# Mutating a nanobody against a helix-turn-helix regulator

## The starting design

The starting design was a nanobody of 117 residues, modelled against a helix-turn-helix transcriptional regulator from *Actinotignum urinale*, or possibly one domain of it. All structures and binding effects were computed rather than measured.

Target sequence: MTSPLTPEQHVAWALARTVRSRREDLHMSQDDLAFSAGINRSTIQCLENAVSDLKTRVPANPRLHTLFKLADALDLTIGELLKDVEEAYGGPHASIDIEIRRNK

Starting nanobody: DVQLVESGGGVVQPGGSLRLSCVASGYSLSSFFVGWYRQAPGKEREKVAHITSRGSTLYADSAKGRFTISRDESKNTVYLQMNSLRPEDTAAYYCRAILRGPSTDYWGQGTLVTVSS

Here is the predicted structure of the unmutated complex.
Amino acid sequence: MTSPLTPEQHVAWALARTVRSRREDLHMSQDDLAFSAGINRSTIQCLENAVSDLKTRVPANPRLHTLFKLADALDLTIGELLKDVEEAYGGPHASIDIEIRRNK
Amino acid sequence: DVQLVESGGGVVQPGGSLRLSCVASGYSLSSFFVGWYRQAPGKEREKVAHITSRGSTLYADSAKGRFTISRDESKNTVYLQMNSLRPEDTAAYYCRAILRGPSTDYWGQGTLVTVSS
């Protein structure tokens, strides 16, 4: 049996997928995104791997202003950037929501 | 549905200038990421420049310093000003518009640019 991802890992991967998918839709390299957002390319690489550091592999936890810079460069609102992040977080009632859907 | 129409292409000599226009109907381009792409015969389509819905721009290395992308909201038009044109800029030029959120792509039919003496 494999261990489930931690909440922090779920959140970090949701952001990573959103950033990568949107960047690719816009035909931007990681260098292009780094330039447009004013963020180091290594930070973009880490974000798209859902980590803050490739060696320690601590789940990514970017600062708020980093998220706004990403949203602007990817032509998203902050809400659109974080839509799947919020769903991955699940909130305090995530288990209840799952049970309700199952009883349909 | 969104329709995009490119215009402004033509034949120019090296060193010349052209301004391409992309006009949208059915929806305001101010809500779109808009990119200019080009495809030379036998080559893959490549991005030349883009402008975000908030006005931020990015240029391919081949376009930097020579091309300028801009938007005129009053005319619902995005422009590509091309200066110092070279024979290698010869291509069909396409406008692409992407809605925010779900990536719904719209492409124009293209306008031909030929740079030759």
């Amino acid at each position: 049996m494999t261990s489930p991802l931690t909440p922090e890992q779920h959140v970090a991967w949701a952001l990573a997928r959103t950033v990568r998918s949107r960047r690719e839709d816009l035909h931007m390299s990681q260098d292009d995104l780094a330039f447009s957002a004013g963020i180091n390319r290594s930070t973009i690489q880490c974000l798209e791997n859902a980590v803050s550091d490739l060696k320690t592999r601590v789940p990514a936890n970017p600062r708020l202003h980093t998220l706004f810079k990403l949203a602007d460069a990817l032509d998203l609102t902050i809400g659109e950037l974080l839509k799947d992040v919020e769903e991955a977080y699940g909130g305090p009632h995530a288990s209840i929501d799952i049970e309700i859907r199952r009883n349909k | 549905d969104v329709q995009l129409v490119e215009s402004g292409g033509g034949v120019v000599q090296p060193g010349g200038s052209l301004r391409l226009s992309c006009v949208a109907s059915g929806y305001s381009l101010s809500s779109f990421f808009v990119g200019w792409y080009r495809q030379a015969p036998g080559k893959e389509r490549e991005k030349v420049a883009h402008i975000t819905s908030r006005g931020s721009t990015l240029y391919a290395d081949s376009a930097k310093g020579r091309f300028t992308i801009s938007r005129d909201e009053s005319k619902n038009t995005v422009y590509l000003q091309m200066n110092s044109l070279r024979p290698e800029d010869t291509a069909a030029y396409y406008c692409r518009a992407i809605l925010r959120g779900p990536s719904t792509d719209y492409w124009g039919q293209g306008t031909l640019v030929t740079v030759s003496s």

Residues are numbered sequentially along each chain, not by an antibody scheme.

The nanobody lay across helices and loops of the target. From CDR1, Phe33 packed against target Leu26 and Asp75. In CDR2, Thr52 and Ser53 also met target Asp75, Arg54 formed a salt bridge with target Asp72, and His50 and Leu58 rested on target Met28. Framework residues Tyr37 and Lys47 hydrogen-bonded to target His27, while CDR3 reached target Asp25 and the stretch from Leu76 to Glu80.

Each step altered the best design so far, called the reference, and was compared with it.

## Step 1: Valine in place of Leu58

With valine in place of Leu58 in CDR2, the design scored far below the reference. Leucine had packed against target Met28, Asp32 and Phe35, whereas the variant could not be placed confidently. Valine is also hydrophobic, but is shorter and may not have reached across this patch.

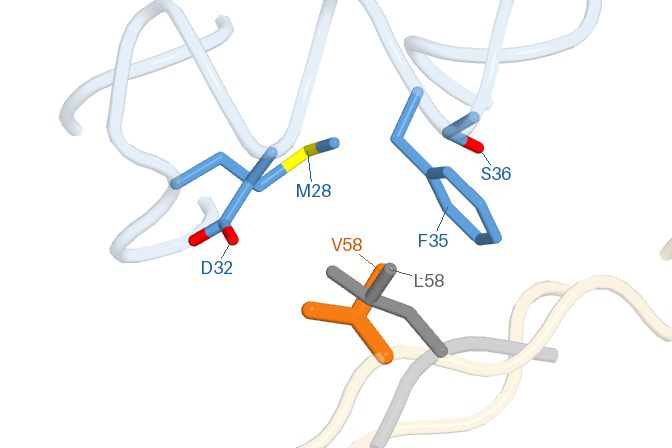
Valine (orange) in place of Leu58 (gray), with target Met28, Asp32, Phe35 and Ser36 in blue. The close-ups each come from a single predicted structure, whose polar contacts are dashed; some don't hold up in repeat predictions, and the text doesn't count them.

## Step 2: Alanine in place of Ser53

Alanine in place of Ser53 in CDR2 was predicted to be very harmful. Serine had hydrogen-bonded to target Asp75 through both backbone and side chain. No reliable pose emerged without its hydroxyl, suggesting that the target's carboxylate needed this donor.

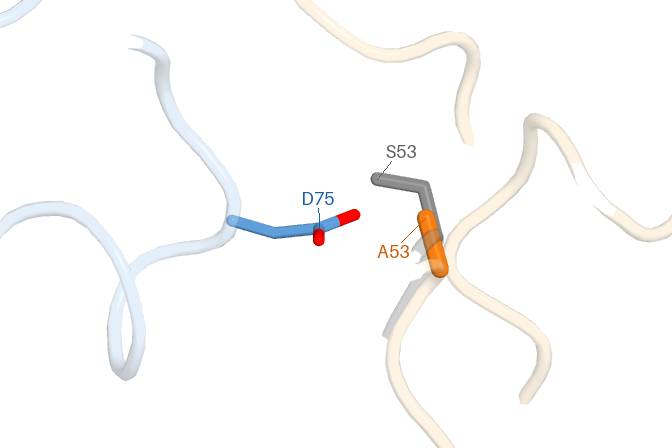
Alanine in place of Ser53, beside target Asp75.

## Step 3: Tyrosine in place of Thr52

Tyrosine in place of Thr52 made a much poorer predicted binder. This CDR2 threonine had packed against target Asp75, and the variant's position on the target was uncertain. An aromatic ring was probably too bulky for the space.

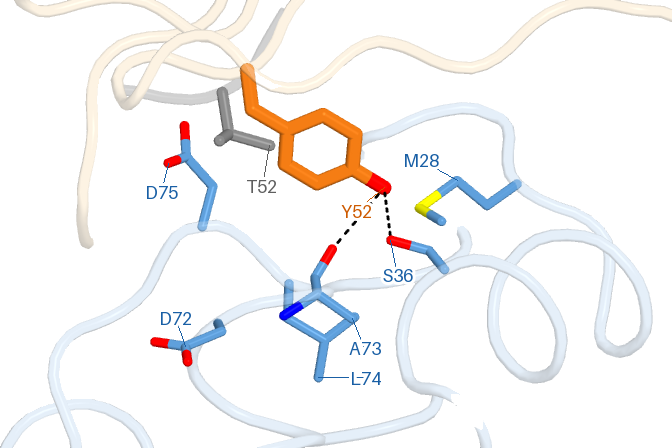
Tyrosine in place of Thr52, near target Asp72, Ala73 and Asp75.

## Step 4: Leucine in place of Phe32

The predicted effect of leucine in place of Phe32 in CDR1 was positive, and this variant became the reference. Both side chains only grazed target Asp75, so the contacts did not explain the gain.

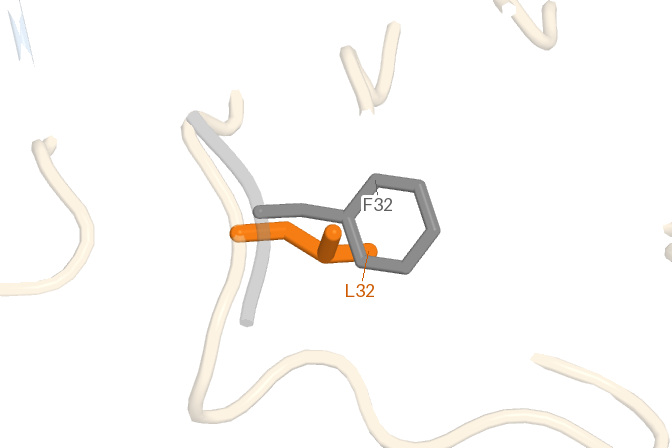
Leucine in place of Phe32, with no target residue close enough to be drawn.

## Step 5: Tryptophan in place of Ile98

Predicted binding was much weaker with tryptophan in place of Ile98 in CDR3. Isoleucine had lightly brushed target Arg22, Asp25 and Leu26. The variant found no dependable pose, perhaps because the large indole ring crowded this helix.

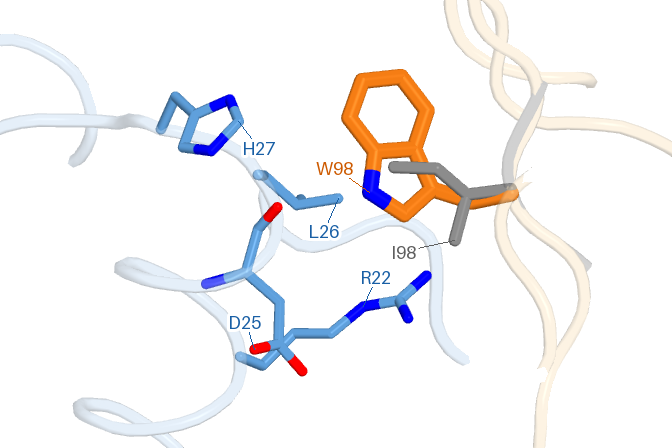
Tryptophan in place of Ile98, laid onto the earlier design's pose beside target Arg22, Asp25, Leu26 and His27.

## Step 6: Glycine in place of Leu32, tryptophan in place of Ile98

Glycine in place of Leu32, combined with tryptophan in place of Ile98, scored far below the reference. The old side chains had made only glancing contact with the target, and the new complex was uncertain. Tryptophan alone had already caused a large loss, so glycine's own effect could not be judged.

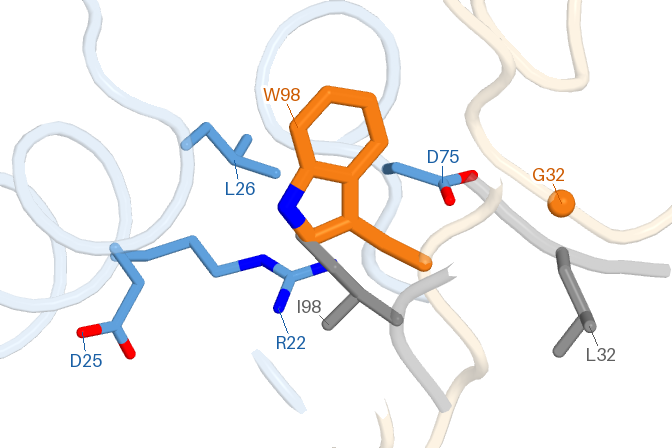
Glycine in place of Leu32 and tryptophan in place of Ile98, with target Arg22, Asp25, Leu26 and Asp75.

## Step 7: Threonine in place of Ser53

Threonine in place of Ser53 was predicted to be harmless, but brought no clear gain, and serine stayed. Threonine preserved the backbone and side-chain hydrogen bonds to target Asp75 and also packed against it. Set beside the alanine result, this pointed to the hydroxyl as the useful feature.

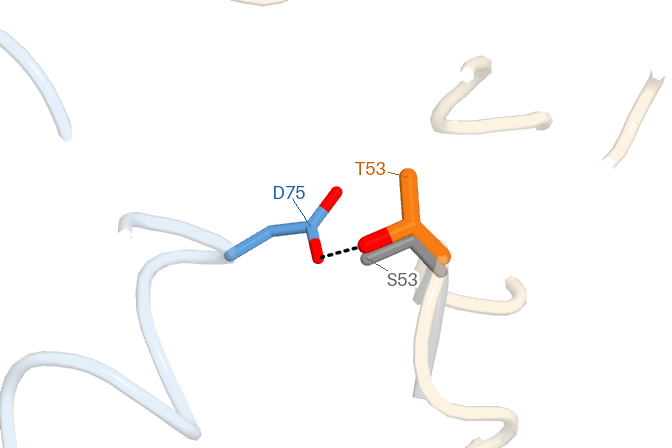
Threonine in place of Ser53, beside target Asp75.

## Step 8: Phenylalanine in place of Leu58

Phenylalanine in place of Leu58 had a strongly negative predicted effect. The ring still packed against target Asp32 but lost leucine's contacts with target Met28 and Phe35. Since smaller valine had also fared badly, shape seemed to matter more than hydrophobicity alone.

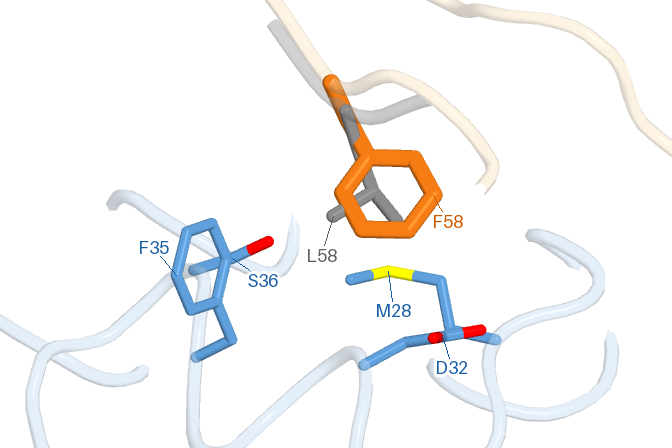
Phenylalanine in place of Leu58, with target Met28, Asp32, Phe35 and Ser36.

## Step 9: Phenylalanine in place of Ser53, alanine in place of Arg96

Phenylalanine in place of Ser53 and alanine in place of Arg96 together gave a far poorer predicted binder, with no trustworthy pose. Serine had hydrogen-bonded to target Asp75, and the CDR3 arginine to target His27 and the backbone of Asp25. Neither new side chain could donate such bonds, and either loss might have been responsible.

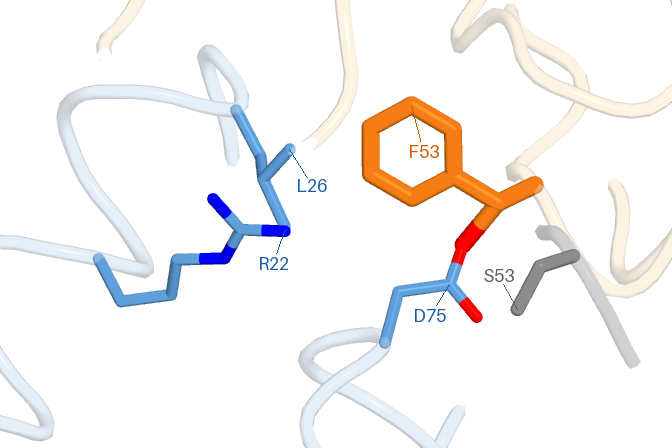
Phenylalanine in place of Ser53, with target Arg22, Leu26 and Asp75.

## Step 10: Tyrosine in place of Arg54

With tyrosine in place of Arg54 in CDR2, the design scored about level with the reference, which kept its arginine. The salt bridge to target Asp72 and the hydrogen bond to the backbone of target Leu76 gave way to faint contacts with target Asp72, Asp75, Leu76 and Thr77. The salt bridge was apparently dispensable, perhaps because charge pairs near solvent often contribute little.

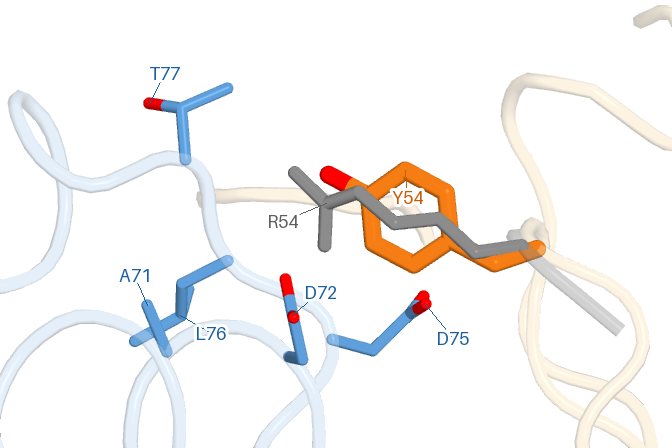
Tyrosine in place of Arg54, with target Asp72, Asp75, Leu76 and Thr77.

## Step 11: Tyrosine in place of Phe33, alanine in place of Arg54

Tyrosine in place of Phe33, paired with alanine in place of Arg54, weakened predicted binding. Tyrosine kept the packing against target Leu26 and Asp75, but alanine lost arginine's polar contacts and only skimmed target Asp75. Elsewhere, binder Leu58 left target Phe35, and binder Arg96 traded its hydrogen bond to target His27 for a salt bridge with target Asp25. Binder Asp105 also came near that aspartate, a potentially repulsive pairing. Neither mutation could be singled out as the cause.

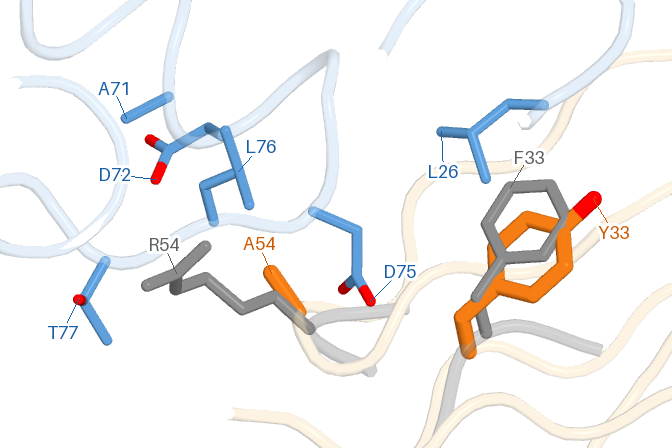
Tyrosine in place of Phe33 and alanine in place of Arg54, with target Leu26, Asp72, Asp75 and Leu76.

## Step 12: Serine in place of Ile98

Serine in place of Ile98 was predicted to be very harmful. It remained marginally in touch with target Arg22 and Asp25 but no longer reached Leu26. Taken with the tryptophan result, this suggested a need for a medium-sized hydrophobic side chain, however light isoleucine's contacts had looked.

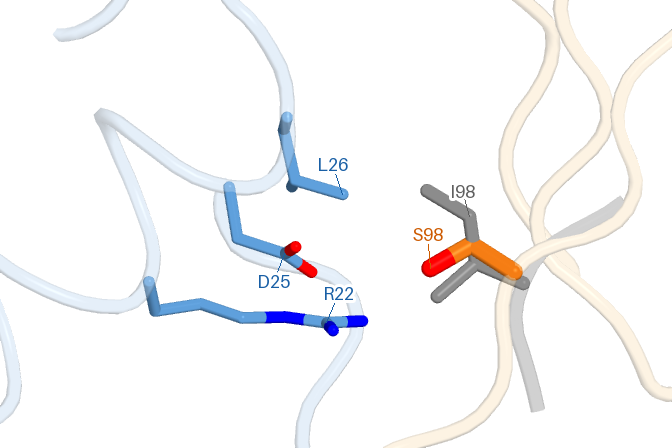
Serine in place of Ile98, beside target Arg22, Asp25 and Leu26.

## Step 13: Leucine in place of His50

The design with leucine in place of His50 in CDR2 scored far below the reference and could not be docked with confidence. Histidine had packed against target Met28. Leucine would ordinarily suit a methionine neighbor, so the ring's flat shape or polarity may have mattered.

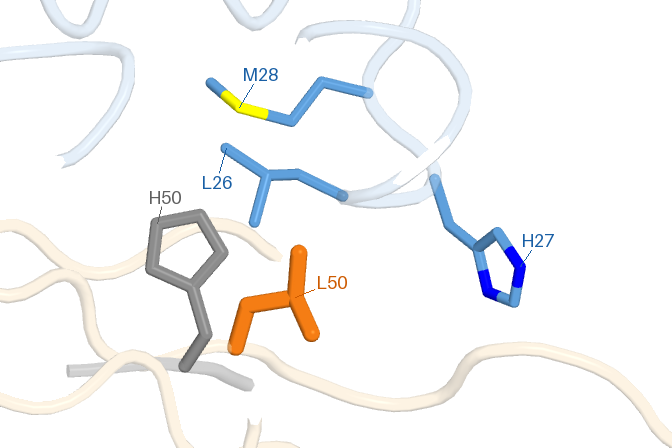
Leucine in place of His50, near target Leu26, His27 and Met28.

## Step 14: Isoleucine in place of Phe33

Isoleucine in place of Phe33 yielded a poorer predicted binder. It still packed against target Leu26 and Asp75, but binder Arg54 lost its hydrogen bond to the backbone of target Leu76. That bond had seemed expendable in step 10, so a less complete fit by the smaller, branched side chain was a likelier explanation.

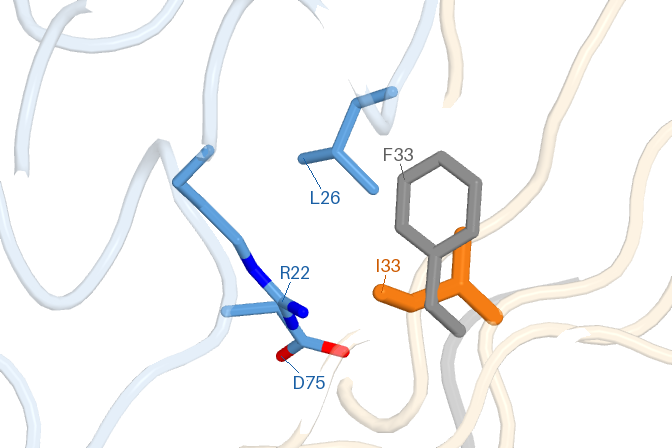
Isoleucine in place of Phe33, with target Arg22, Leu26 and Asp75.

## Step 15: Tryptophan in place of Leu58

Predicted binding became much weaker with tryptophan in place of Leu58. Tryptophan packed against target Asp32 and hydrogen-bonded to it but, like phenylalanine, gave up target Met28 and Phe35. The added polar bond apparently could not make up for the lost hydrophobic fit.

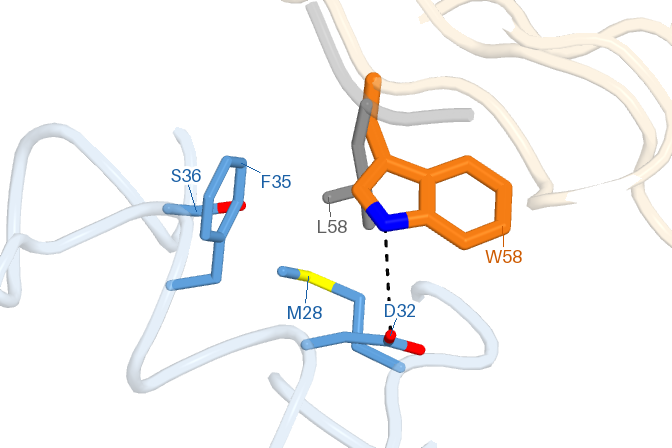
Tryptophan in place of Leu58, with target Met28, Asp32, Phe35 and Ser36.

## Step 16: Tyrosine in place of Thr52, histidine in place of Leu58

The predicted effect of tyrosine in place of Thr52 together with histidine in place of Leu58 was strongly negative, and the pose was unresolved. Threonine had rested on target Asp75, and leucine on target Met28, Asp32 and Phe35. Tyrosine alone had been very harmful in step 3, leaving histidine's contribution unknown.

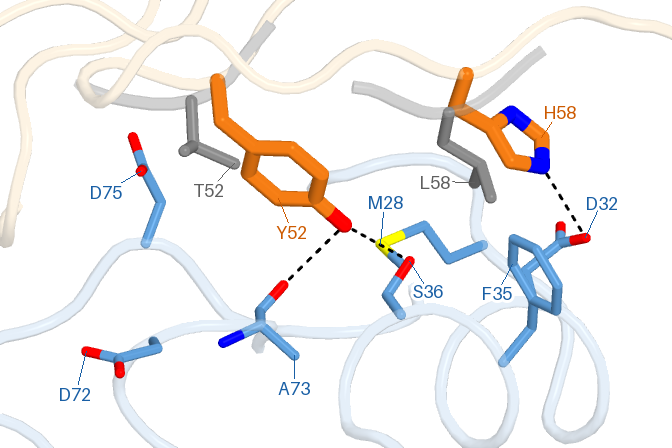
Tyrosine in place of Thr52 and histidine in place of Leu58, with target Met28, Asp32, Phe35 and Asp75.

## Step 17: Isoleucine in place of Arg96, glutamine in place of Arg100

With isoleucine in place of Arg96 and glutamine in place of Arg100, the nanobody was a much poorer predicted binder and had no convincing pose. Arg96 had hydrogen-bonded to target Asp25 and His27, and Arg100 had packed against target Glu80. Removing positive charge from CDR3 plausibly suited this acidic surface badly, though the mutations were not tested separately.

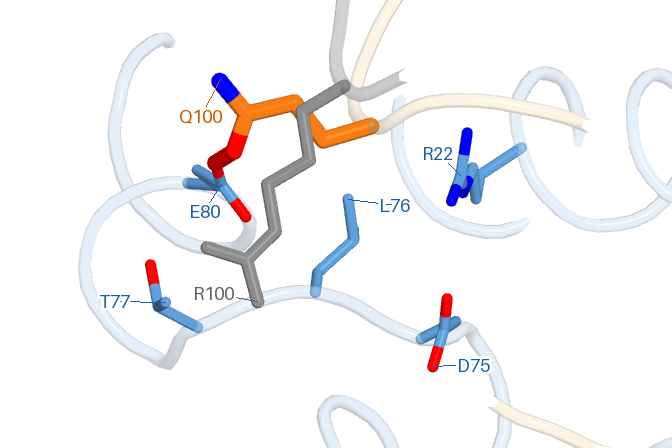
Glutamine in place of Arg100, with target Asp75, Leu76, Thr77 and Glu80.

## Step 18: Leucine in place of Ser56

Leucine in place of Ser56 in CDR2 was predicted to be helpful and joined Leu32 in the reference. Serine had made no consistent target contact, whereas leucine packed against Ala73 on a target helix. The longer, nonpolar side chain probably extended the interface by covering alanine's methyl group.

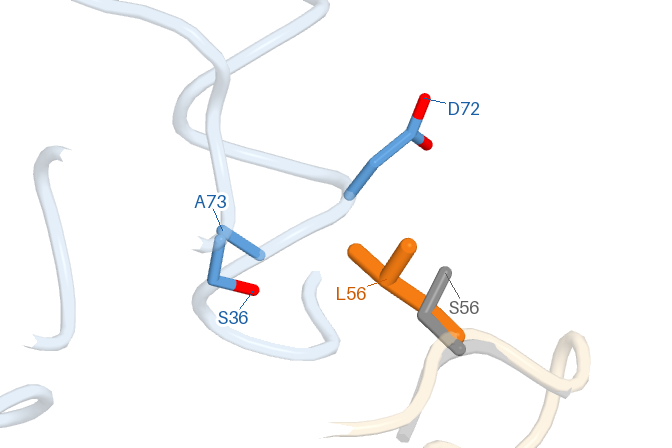
Leucine in place of Ser56, with target Ser36, Asp72 and Ala73.

## Step 19: Leucine in place of Ile98, arginine in place of Pro102

Leucine in place of Ile98 and arginine in place of Pro102, both in CDR3, scored above the reference and were kept. Leucine packed against target Leu26, as isoleucine had by this stage. Proline had lacked a stable contact, whereas arginine hydrogen-bonded to target Arg22 through its backbone, so the benefit need not have come from its charge.

Binder Leu99 and Ser103 lost their hydrogen bonds to target Arg22, and binder Lys47 stopped packing against target His27. Meanwhile, binder Arg96 gained packing against that histidine, and binder Arg100 against target Leu76. The loop may have settled differently, but neither mutation could be credited alone.

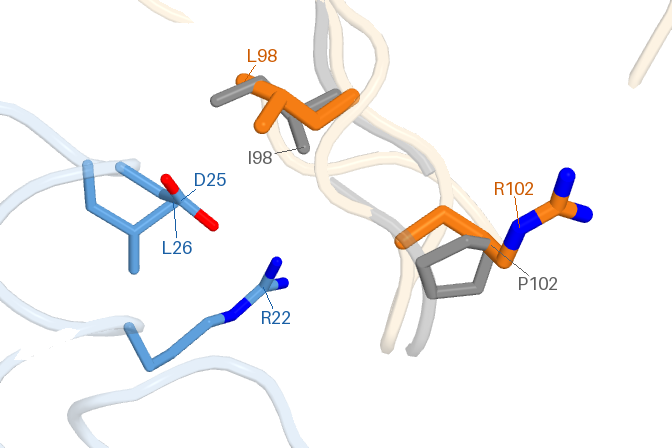
Leucine in place of Ile98 and arginine in place of Pro102, with target Arg22, Asp25 and Leu26.

## The final design

The best design carried Leu32, Leu56, Leu98 and Arg102. It scored far above the starting nanobody, and its interface was predicted with confidence.

Final nanobody: DVQLVESGGGVVQPGGSLRLSCVASGYSLSSLFVGWYRQAPGKEREKVAHITSRGLTLYADSAKGRFTISRDESKNTVYLQMNSLRPEDTAAYYCRALLRGRSTDYWGQGTLVTVSS

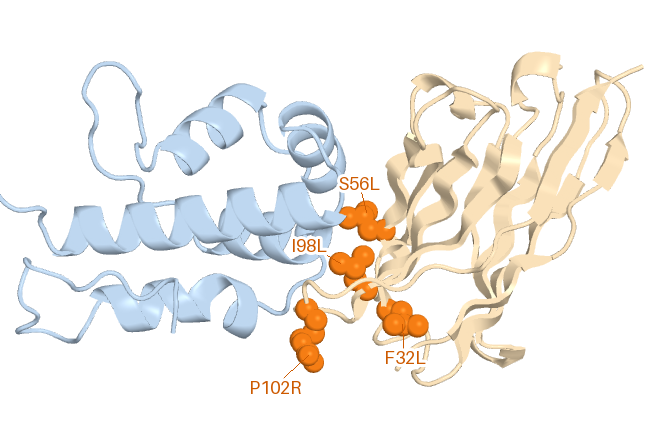
The final complex, with the target in pale blue, the binder in pale orange and the side chains that differ from the start as orange spheres.

## What the predictions favor

Around target Asp75, the predictions favor a small hydroxyl side chain at binder position 53, threonine over tyrosine at 52, and phenylalanine at 33, which also covers target Leu26. Against the target's Met28 and Phe35 patch, they favor histidine at binder position 50 and leucine at 58. Target Leu26 appears to suit isoleucine or leucine at binder position 98, and target Ala73 a leucine at 56. Leucine is also preferred to phenylalanine at binder position 32, for reasons the contacts leave open.

Binder Arg96, which bonds to target Asp25 and His27, seems worth keeping, as do Arg100 and Arg102, although each was changed only alongside another mutation. Position 54 is more forgiving, accepting tyrosine despite the lost salt bridge.

The predictions argue against large aromatic rings at binder positions 52, 58 and 98, against shortening the side chains at 58 and 98, and against removing the hydroxyl at 53 or the rings at 33 and 50.